Researcher: The target is the large ribosomal subunit protein uL18 from Lachnoclostridium phytofermentans. The site spans helices and loops, mostly toward its C-terminal end, and the binder is an antibody Fv.

Target sequence: MVKKVNKSEVRIKKHNRIRNRFSGTPTRPRLAVFRSNNHMYAQIIDDTVGNTLVSASTLEKGVKAELEKTNDVAAAAMLGTVIAKKALEKGITTVVFDRGGFIYQGKVQALAEAAREAGLNF

Starting design: VH: QVQLVESGGGVVQPGRSLRLSCASSGFTLRKYQIHWVRQPPGKGLEWVAFITPVGGEQYYSDSVKGRFTISRDNSKNTVYLQMNSLRAEDTALYYCARLEPYEEEGAGLDYWGQGTLVTVSS VL: EIVLTQSPSSLSASVQDRVTITCRASQVISDALAWFQQKPGKAPKLLIYAASNLQSGVPSRFRGSGSGTDFTLTISSLQPEDFATYYCQQDLYLPWTFGGGTKVDIK

This is the structural model for those sequences.
Amino acid sequence: MVKKVNKSEVRIKKHNRIRNRFSGTPTRPRLAVFRSNNHMYAQIIDDTVGNTLVSASTLEKGVKAELEKTNDVAAAAMLGTVIAKKALEKGITTVVFDRGGFIYQGKVQALAEAAREAGLNF
Amino acid sequence: QVQLVESGGGVVQPGRSLRLSCASSGFTLRKYQIHWVRQPPGKGLEWVAFITPVGGEQYYSDSVKGRFTISRDNSKNTVYLQMNSLRAEDTALYYCARLEPYEEEGAGLDYWGQGTLVTVSS
Amino acid sequence: EIVLTQSPSSLSASVQDRVTITCRASQVISDALAWFQQKPGKAPKLLIYAASNLQSGVPSRFRGSGSGTDFTLTISSLQPEDFATYYCQQDLYLPWTFGGGTKVDIK
């Protein structure tokens, strides 16, 4: 019988593999997703110099005012739209999506689909 | 069978307007960005504009911004390019092209129409 | 705006020759580069996306390589149907831009 693996440890290992794949080579800007207890965050990062090019979160007044909750699927979708519009305003069209080790379902999927609907290419 | 067919080109005087159509078949248009790319006779390719999958956002090159309007009617499987205040330098073969969305591997402008010729001359 | 400089602007080669075309970007564009083939009177055809990925249905003799600013399209054994003009294109930043093209003639 196979021992059950700690889900937190598996997620951290997947996330580290994605980051390692992008380090040390020229890569497209990276769309990264992060969560806190009550909020969601998205950043587009230039890994070649370590700079955040654009960011968005459910803490922003314009985003928060449009949401009933700040940590559900609807919040994730709105965040996806917001980060994509900010990127395109700066002329950034194409990114690599960093799921942070999460599978492509639920909130992560909603964010990604909304970002693509808003014109971001990934 | 994926197809894109442009129409509406012709010969017009400077300052006049034309509307181009890009009719699609064989795929669900509302899922894709559509781009217009033009090619002056005997010259290279120039990106003109794109519209997001559901049509919420439109982006233009500086050479056409304010004069051209891209739009879509997904129920008719058609994208339009309204070209106002035409200039001699707008003379070109106009292509529409579909952007296959990136998935982890990426994609690009994978299907193009055959183009419709716009000639702007006195 | 990002300028893509292709080299050479034209070349002549024989069937079965190895052909190499370069594209240099004026700024770093990571791997966000595509290659297109265009035959006279036809629309461009996507060959390579994201610098090195072969589009479905494209013969394996076509290979893309490079990242950052310097990119290469290689045809390992030129065939009669490869007589065309080739364009590189960057899709990282607006406006999207194309190279000036490389015309490949068969001797």
């Amino acid at each position: 019988m196979v021992k059950k693996v700690n889900k937190s440890e598996v997620r951290i290992k997947k996330h580290n593999r994605i980051r390692n794949r992008f380090s040390g080579t020229p890569t497209r800007p990276r769309l990264a997703v992060f969560r806190s207890n009550n909020h969601m965050y998205a950043q587009i990062i230039d890994d070649t110099v370590g700079n955040t090019l654009v960011s968005a979160s459910t803490l922003e007044k314009g985003v928060k005012a449009e949401l009933e909750k700040t940590n559900d699927v609807a919040a994730a979708a709105m965040l996806g739209t917001v980060i994509a519009k900010k990127a395109l305003e700066k002329g950034i069209t194409t990114v690599v999506f960093d799921r942070g080790g999460f599978i492509y379902q639920g909130k992560v999927q909603a964010l990604a689909e909304a970002a693509r609907e808003a014109g971001l290419n990934f | 069978q994926v197809q894109l067919v442009e129409s509406g080109g012709g010969v017009v005087q400077p300052g006049r307007s034309l509307r181009l159509s890009c009719a699609s078949s064989g795929f669900t248009l509302r899922k894709y960005q559509i781009h217009w790319v033009r090619q002056p006779p005997g010259k290279g390719l120039e990106w003109v504009a794109f519209i997001t999958p559901v049509g919420g956002e439109q982006y233009y090159s500086d050479s056409v911004k304010g004069r051209f309007t891209i739009s879509r009617d997904n129920s008719k499987n058609t994208v339009y390019l309204q070209m106002n205040s035409l200039r001699a330098e707008d003379t070109a073969l106009y292509y529409c092209a579909r952007l296959e969305p990136y998935e982890e591997e990426g994609a690009g402008l994978d299907y193009w129409g055959q183009g419709t010729l716009v000639t702007v001359s006195s | 705006e990002i300028v893509l400089t292709q080299s050479p602007s034209s070349l002549s080669a024989s069937v079965q020759d190895r052909v190499t075309i370069t594209c240099r970007a004026s700024q770093v564009i990571s791997d966000a580069l595509a290659w297109f083939q265009q035959k006279p009177g036809k629309a461009p055809k996507l060959l390579i996306y994201a610098a090195s990925n072969l589009q479905s249905g494209v013969p394996s003799r076509f290979r893309g390589s490079g990242s950052g600013t310097d990119f290469t399209l290689t045809i390992s054994s030129l065939q009669p149907e490869d007589f065309a003009t080739y364009y590189c294109q960057q899709d990282l930043y607006l406006p999207w831009t194309f190279g000036g093209g490389t015309k490949v003639d068969i001797k």

Modeller: All structures and binding effects here are computed, not measured. Binder residues carry HC or LC for heavy or light chain, numbered sequentially along each; unlabelled residues are the target's. The starting design is our first working design.

Researcher: Do leucine in place of HC Glu57, methionine in place of HC Leu99 and asparagine in place of LC Asp91 strengthen binding?

Modeller: No, predicted binding weakens. Originally, HC Glu57 forms a salt bridge with Lys85, HC Leu99 rests against Asn121, and the LC Asp91 backbone hydrogen-bonds to Thr93 and Thr94. Leucine cannot keep that salt bridge, but with three mutations and no reliable pose, the cause is unclear.

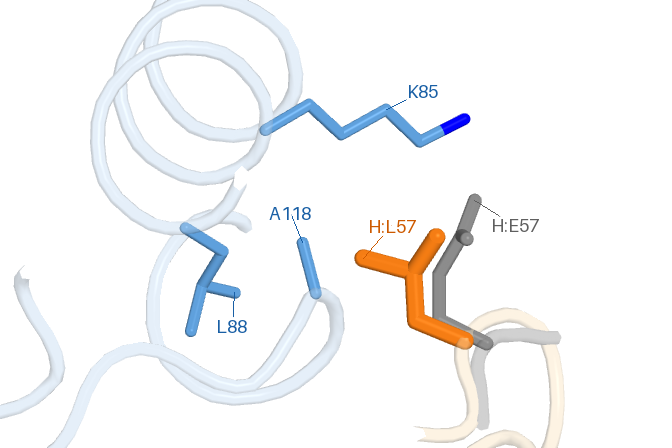
Leucine in place of HC Glu57, overlaid on the earlier pose near Lys85 and Leu88, with the old side chain gray, the new orange and target residues blue. These views use one predicted model apiece and draw its polar contacts as dashes; the discussion ignores those that don't recur across predictions.

Researcher: With methionine in place of HC Tyr59, is binding tightened or loosened?

Modeller: Loosened, by the look of the prediction. The tyrosine in CDR-H2 lies against Leu88, and the variant's placement is uncertain. A flexible chain may cover that leucine less well than a flat ring.

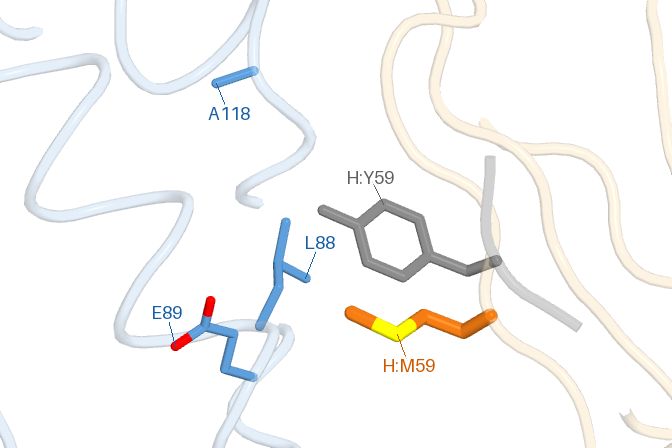
Methionine in place of HC Tyr59, near Leu88 and Glu89.

Researcher: Is asparagine in place of LC Asp91, alone, expected to enhance or reduce affinity?

Modeller: Expected to reduce it. This CDR-L3 residue bonds to Thr93 and Thr94 through its backbone, which asparagine shares, so those contacts don't explain the loss. No dependable pose emerges; perhaps the carboxylate helps shape the loop.

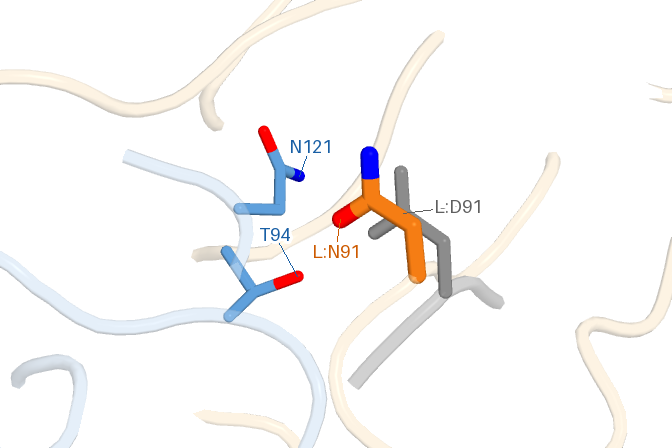
Asparagine in place of LC Asp91, near Thr94 and Asn121.

Researcher: How does aspartate in place of LC Ser30 change affinity?

Modeller: It lowers predicted affinity. The serine in CDR-L1 nestles against Thr27 and Arg28, hydrogen-bonding to their backbone. Aspartate's contacts are unresolved, but a larger, charged group may fit poorly so near the target's main chain.

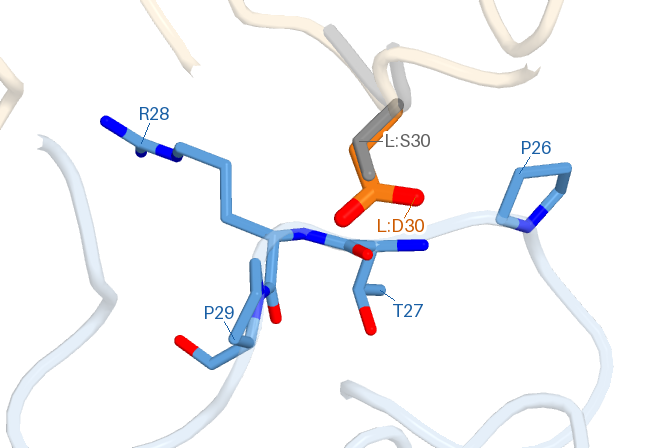
Aspartate in place of LC Ser30, overlaid on the earlier pose beside Thr27 and Arg28.

Researcher: What do tyrosine in place of HC Thr52, threonine in place of HC Leu99 and serine in place of LC Asp91 do to affinity?

Modeller: They reduce it, as modelled, leaving no trustworthy pose. HC Thr52 only grazes Glu117, Ala118 and Gly119, where tyrosine might be too bulky. The other mutations alter residues touching Asn121, Thr93 and Thr94, so any could contribute.

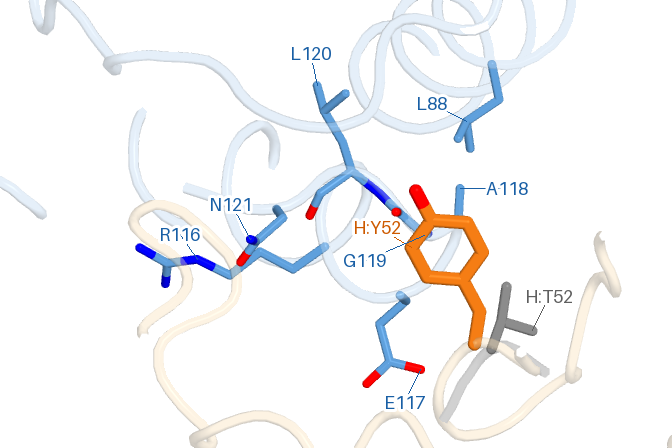
Tyrosine in place of HC Thr52, overlaid on the earlier pose near Glu117, Ala118 and Gly119.

Researcher: How does glutamine in place of LC Leu94 alter the interaction?

Modeller: The predicted interaction is diminished. This CDR-L3 leucine makes a main-chain hydrogen bond with Gly91 and leans on Thr93. Glutamine yields no settled pose, and its polar amide may be a poor substitute for that packing.

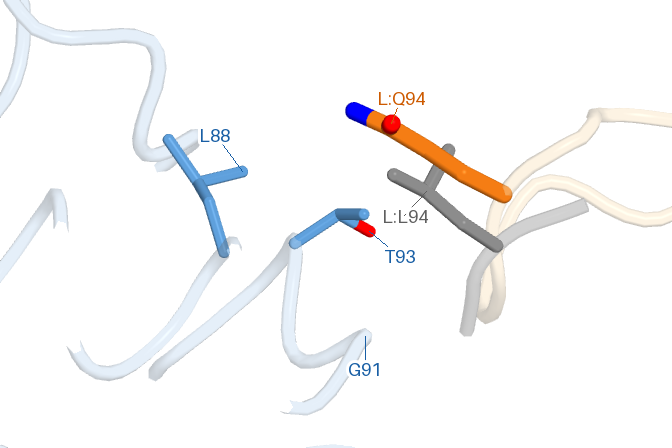
Glutamine in place of LC Leu94, near Gly91 and Thr93.

Researcher: Do histidine in place of HC Leu99, valine in place of HC Tyr102 and lysine in place of LC Ser30 strengthen binding?

Modeller: No, computed binding weakens. HC Tyr102 in CDR-H3 spans Arg28, Thr94, Asn121 and Phe122, which valine could hardly cover. Lysine also brings positive charge near Arg28, and histidine changes the surface facing Asn121. The pose is uncertain and the effects inseparable.

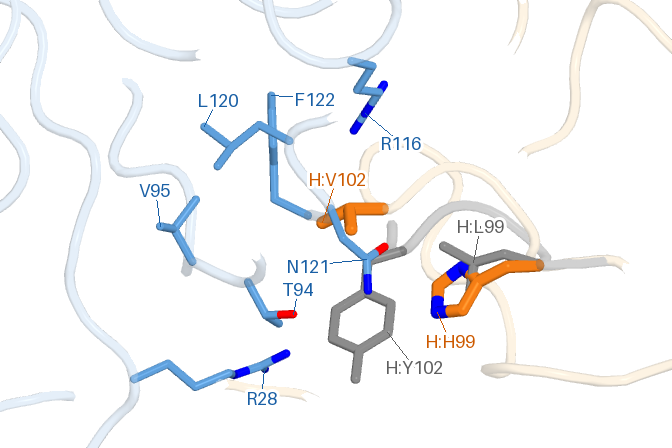
Valine in place of HC Tyr102 and histidine in place of HC Leu99, overlaid on the earlier pose near Arg28, Asn121 and Phe122.

Researcher: With aspartate in place of LC Leu94, is binding tightened or loosened?

Modeller: Loosened, the prediction suggests, with no clear placement. Like glutamine, aspartate removes a nonpolar surface from beside Thr93, and partly burying its charge could be costly.

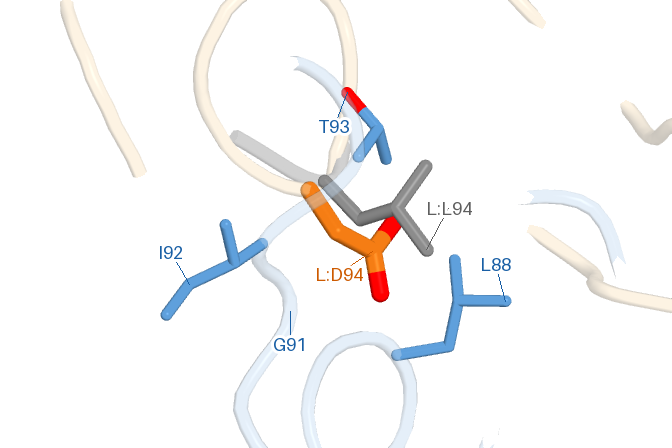
Aspartate in place of LC Leu94, overlaid on the earlier pose near Gly91 and Thr93.

Researcher: Are proline in place of HC Thr52, histidine in place of HC Tyr59 and isoleucine in place of LC Leu94 expected to enhance or reduce affinity?

Modeller: Expected to reduce it. Proline could distort CDR-H2, histidine offers Leu88 a smaller ring, and isoleucine branches differently against Thr93. These remain guesses, since no mutation is isolated and the new contacts are unknown.

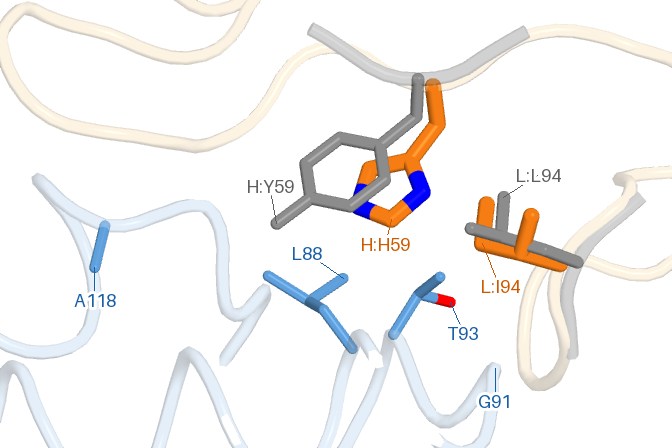
Isoleucine in place of LC Leu94 and histidine in place of HC Tyr59, overlaid on the earlier pose near Leu88 and Thr93.

Researcher: How do methionine in place of HC Leu99, aspartate in place of LC Ser30 and tyrosine in place of LC Asp91 change affinity?

Modeller: They lower predicted affinity. The original residues touch Asn121, Thr27, Arg28, Thr93 and Thr94, while the variant cannot be placed reliably. The aspartate is already unfavorable alone, so this says little about the others.

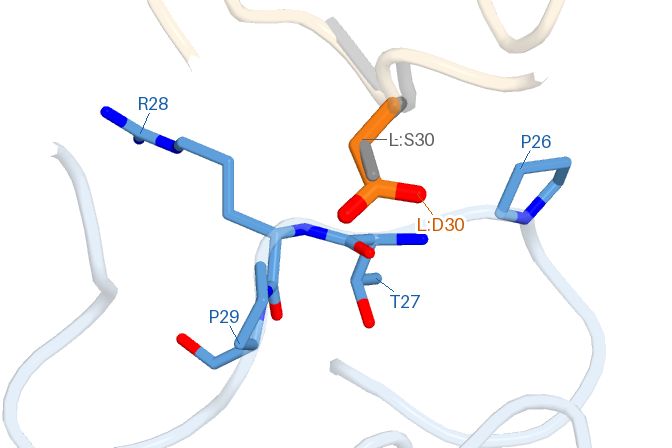
Aspartate in place of LC Ser30, overlaid on the earlier pose along Pro26 to Pro29.

Researcher: What does lysine in place of HC Val54 do to affinity?

Modeller: It raises predicted affinity, and this becomes the working design. The CDR-H2 valine only brushes Glu117; lysine packs against it and hydrogen-bonds to it through its own backbone. A long, positive side chain plausibly suits this acidic spot, though no salt bridge appears here. HC Tyr102 loses its packing against Asn121.

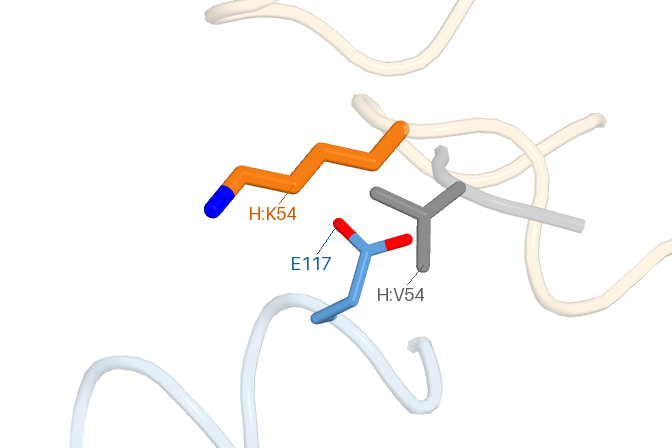
Lysine in place of HC Val54, beside Glu117.

Researcher: How does alanine in place of LC Ser30 alter the interaction?

Modeller: The modelled interaction is enhanced, so the working design keeps the alanine. Serine's hydrogen bond to the Thr27 backbone goes, and packing shifts from Thr27 and Arg28 to Pro26 and Thr27. Given the aspartate and lysine designs, a small, uncharged fit seems to matter more than that bond.

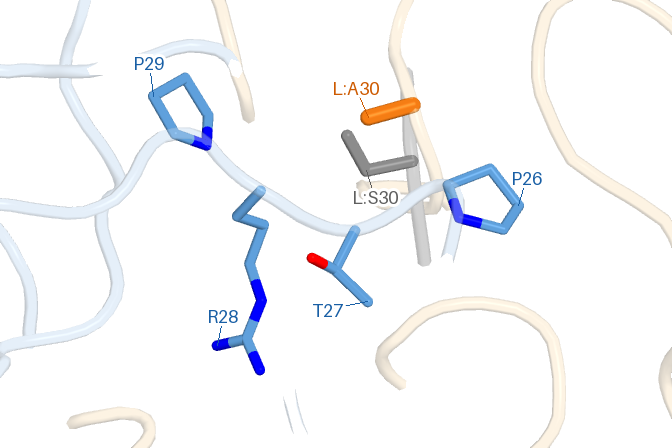
Alanine in place of LC Ser30, beside Pro26, Thr27 and Arg28.

Researcher: Do alanine in place of HC Pro53, leucine in place of HC Gly55 and isoleucine in place of HC Pro101 strengthen binding?

Modeller: Yes, stronger binding is predicted, and all three join the working design. Isoleucine packs against Asn121, which proline scarcely reaches. Alanine loosens contact with Glu117, and leucine loses glycine's backbone bond to it. HC Thr52 also releases Glu117, and HC Phe50 leaves Gly119. However, HC Lys54 gains a salt bridge with Glu117, HC Gln33 hydrogen-bonds to Asn121, and HC Glu103 meets Arg116. Replacing two prolines and a glycine may let the loops resettle, but no single mutation earns the credit.

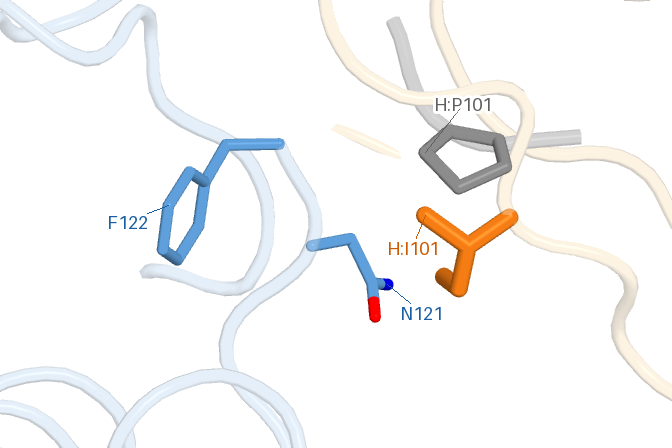
Isoleucine in place of HC Pro101, near Asn121 and Phe122.

Researcher: With aspartate in place of HC Glu57, leucine in place of HC Glu105 and proline in place of HC Ala107, is binding tightened or loosened?

Modeller: Seemingly neither, by prediction, so the working design stays. Aspartate keeps the Lys85 salt bridge without the packing. Leucine trades a backbone bond to Arg28 for one with Phe122, which it also packs against, while proline loses Asn121. HC Ile101 shifts from Asn121 to Arg116 and Glu117, HC Tyr102 bonds to Glu117, and HC Glu103 loses its Arg116 salt bridge. Gains and losses may cancel.

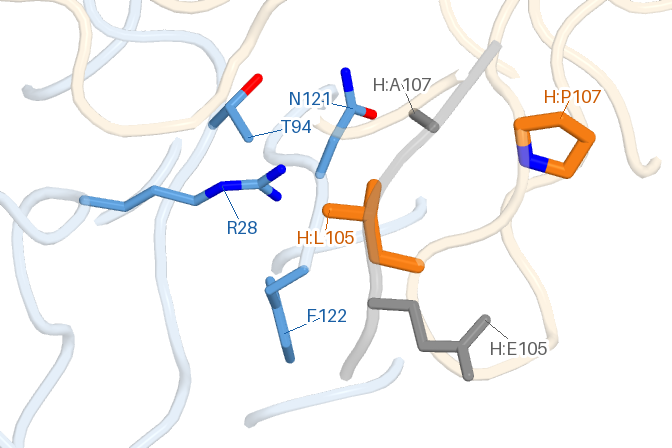
Leucine in place of HC Glu105 and proline in place of HC Ala107, with the old binder overlaid on the new pose near Arg28, Asn121 and Phe122.

Researcher: Which design is best overall?

Modeller: The one carrying HC Ala53, HC Lys54, HC Leu55, HC Ile101 and LC Ala30. Its predicted binding is far better than the start's, with a confidently modelled interface.

Final design: VH: QVQLVESGGGVVQPGRSLRLSCASSGFTLRKYQIHWVRQPPGKGLEWVAFITAKLGEQYYSDSVKGRFTISRDNSKNTVYLQMNSLRAEDTALYYCARLEIYEEEGAGLDYWGQGTLVTVSS VL: EIVLTQSPSSLSASVQDRVTITCRASQVIADALAWFQQKPGKAPKLLIYAASNLQSGVPSRFRGSGSGTDFTLTISSLQPEDFATYYCQQDLYLPWTFGGGTKVDIK

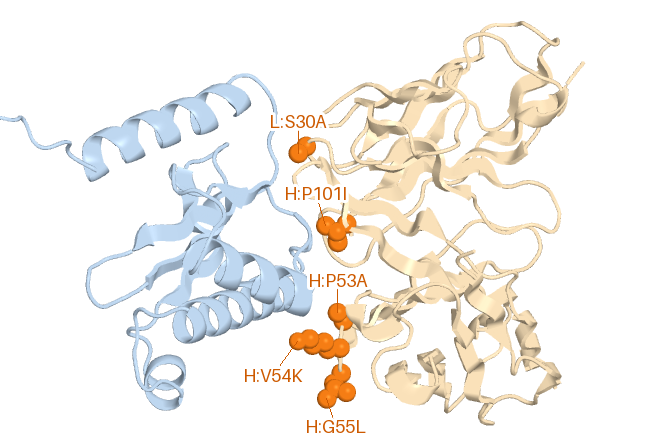
The final complex, with the target pale blue, the binder pale orange and side chains differing from the start as orange spheres.

Researcher: What does this target want from a binder?

Modeller: The predictions favor an intact CDR-L3 along Gly91 to Thr94, keeping LC Asp91 and nonpolar LC Leu94, plus small LC Ala30 against Thr27 and aromatic HC Tyr59 against Leu88. Complementary charges line the site: HC Lys54 for Glu117, and acidic HC Glu57, HC Glu103 and LC Asp31 for Lys85, Arg116 and Arg28, respectively. Asn121 takes a hydrogen bond from HC Gln33 and packing from HC Ile101 and HC Ala107, though their separate contributions are untested. The predictions disfavor aspartate at LC 30, polar replacements at LC 94, asparagine at LC 91 and methionine at HC 59.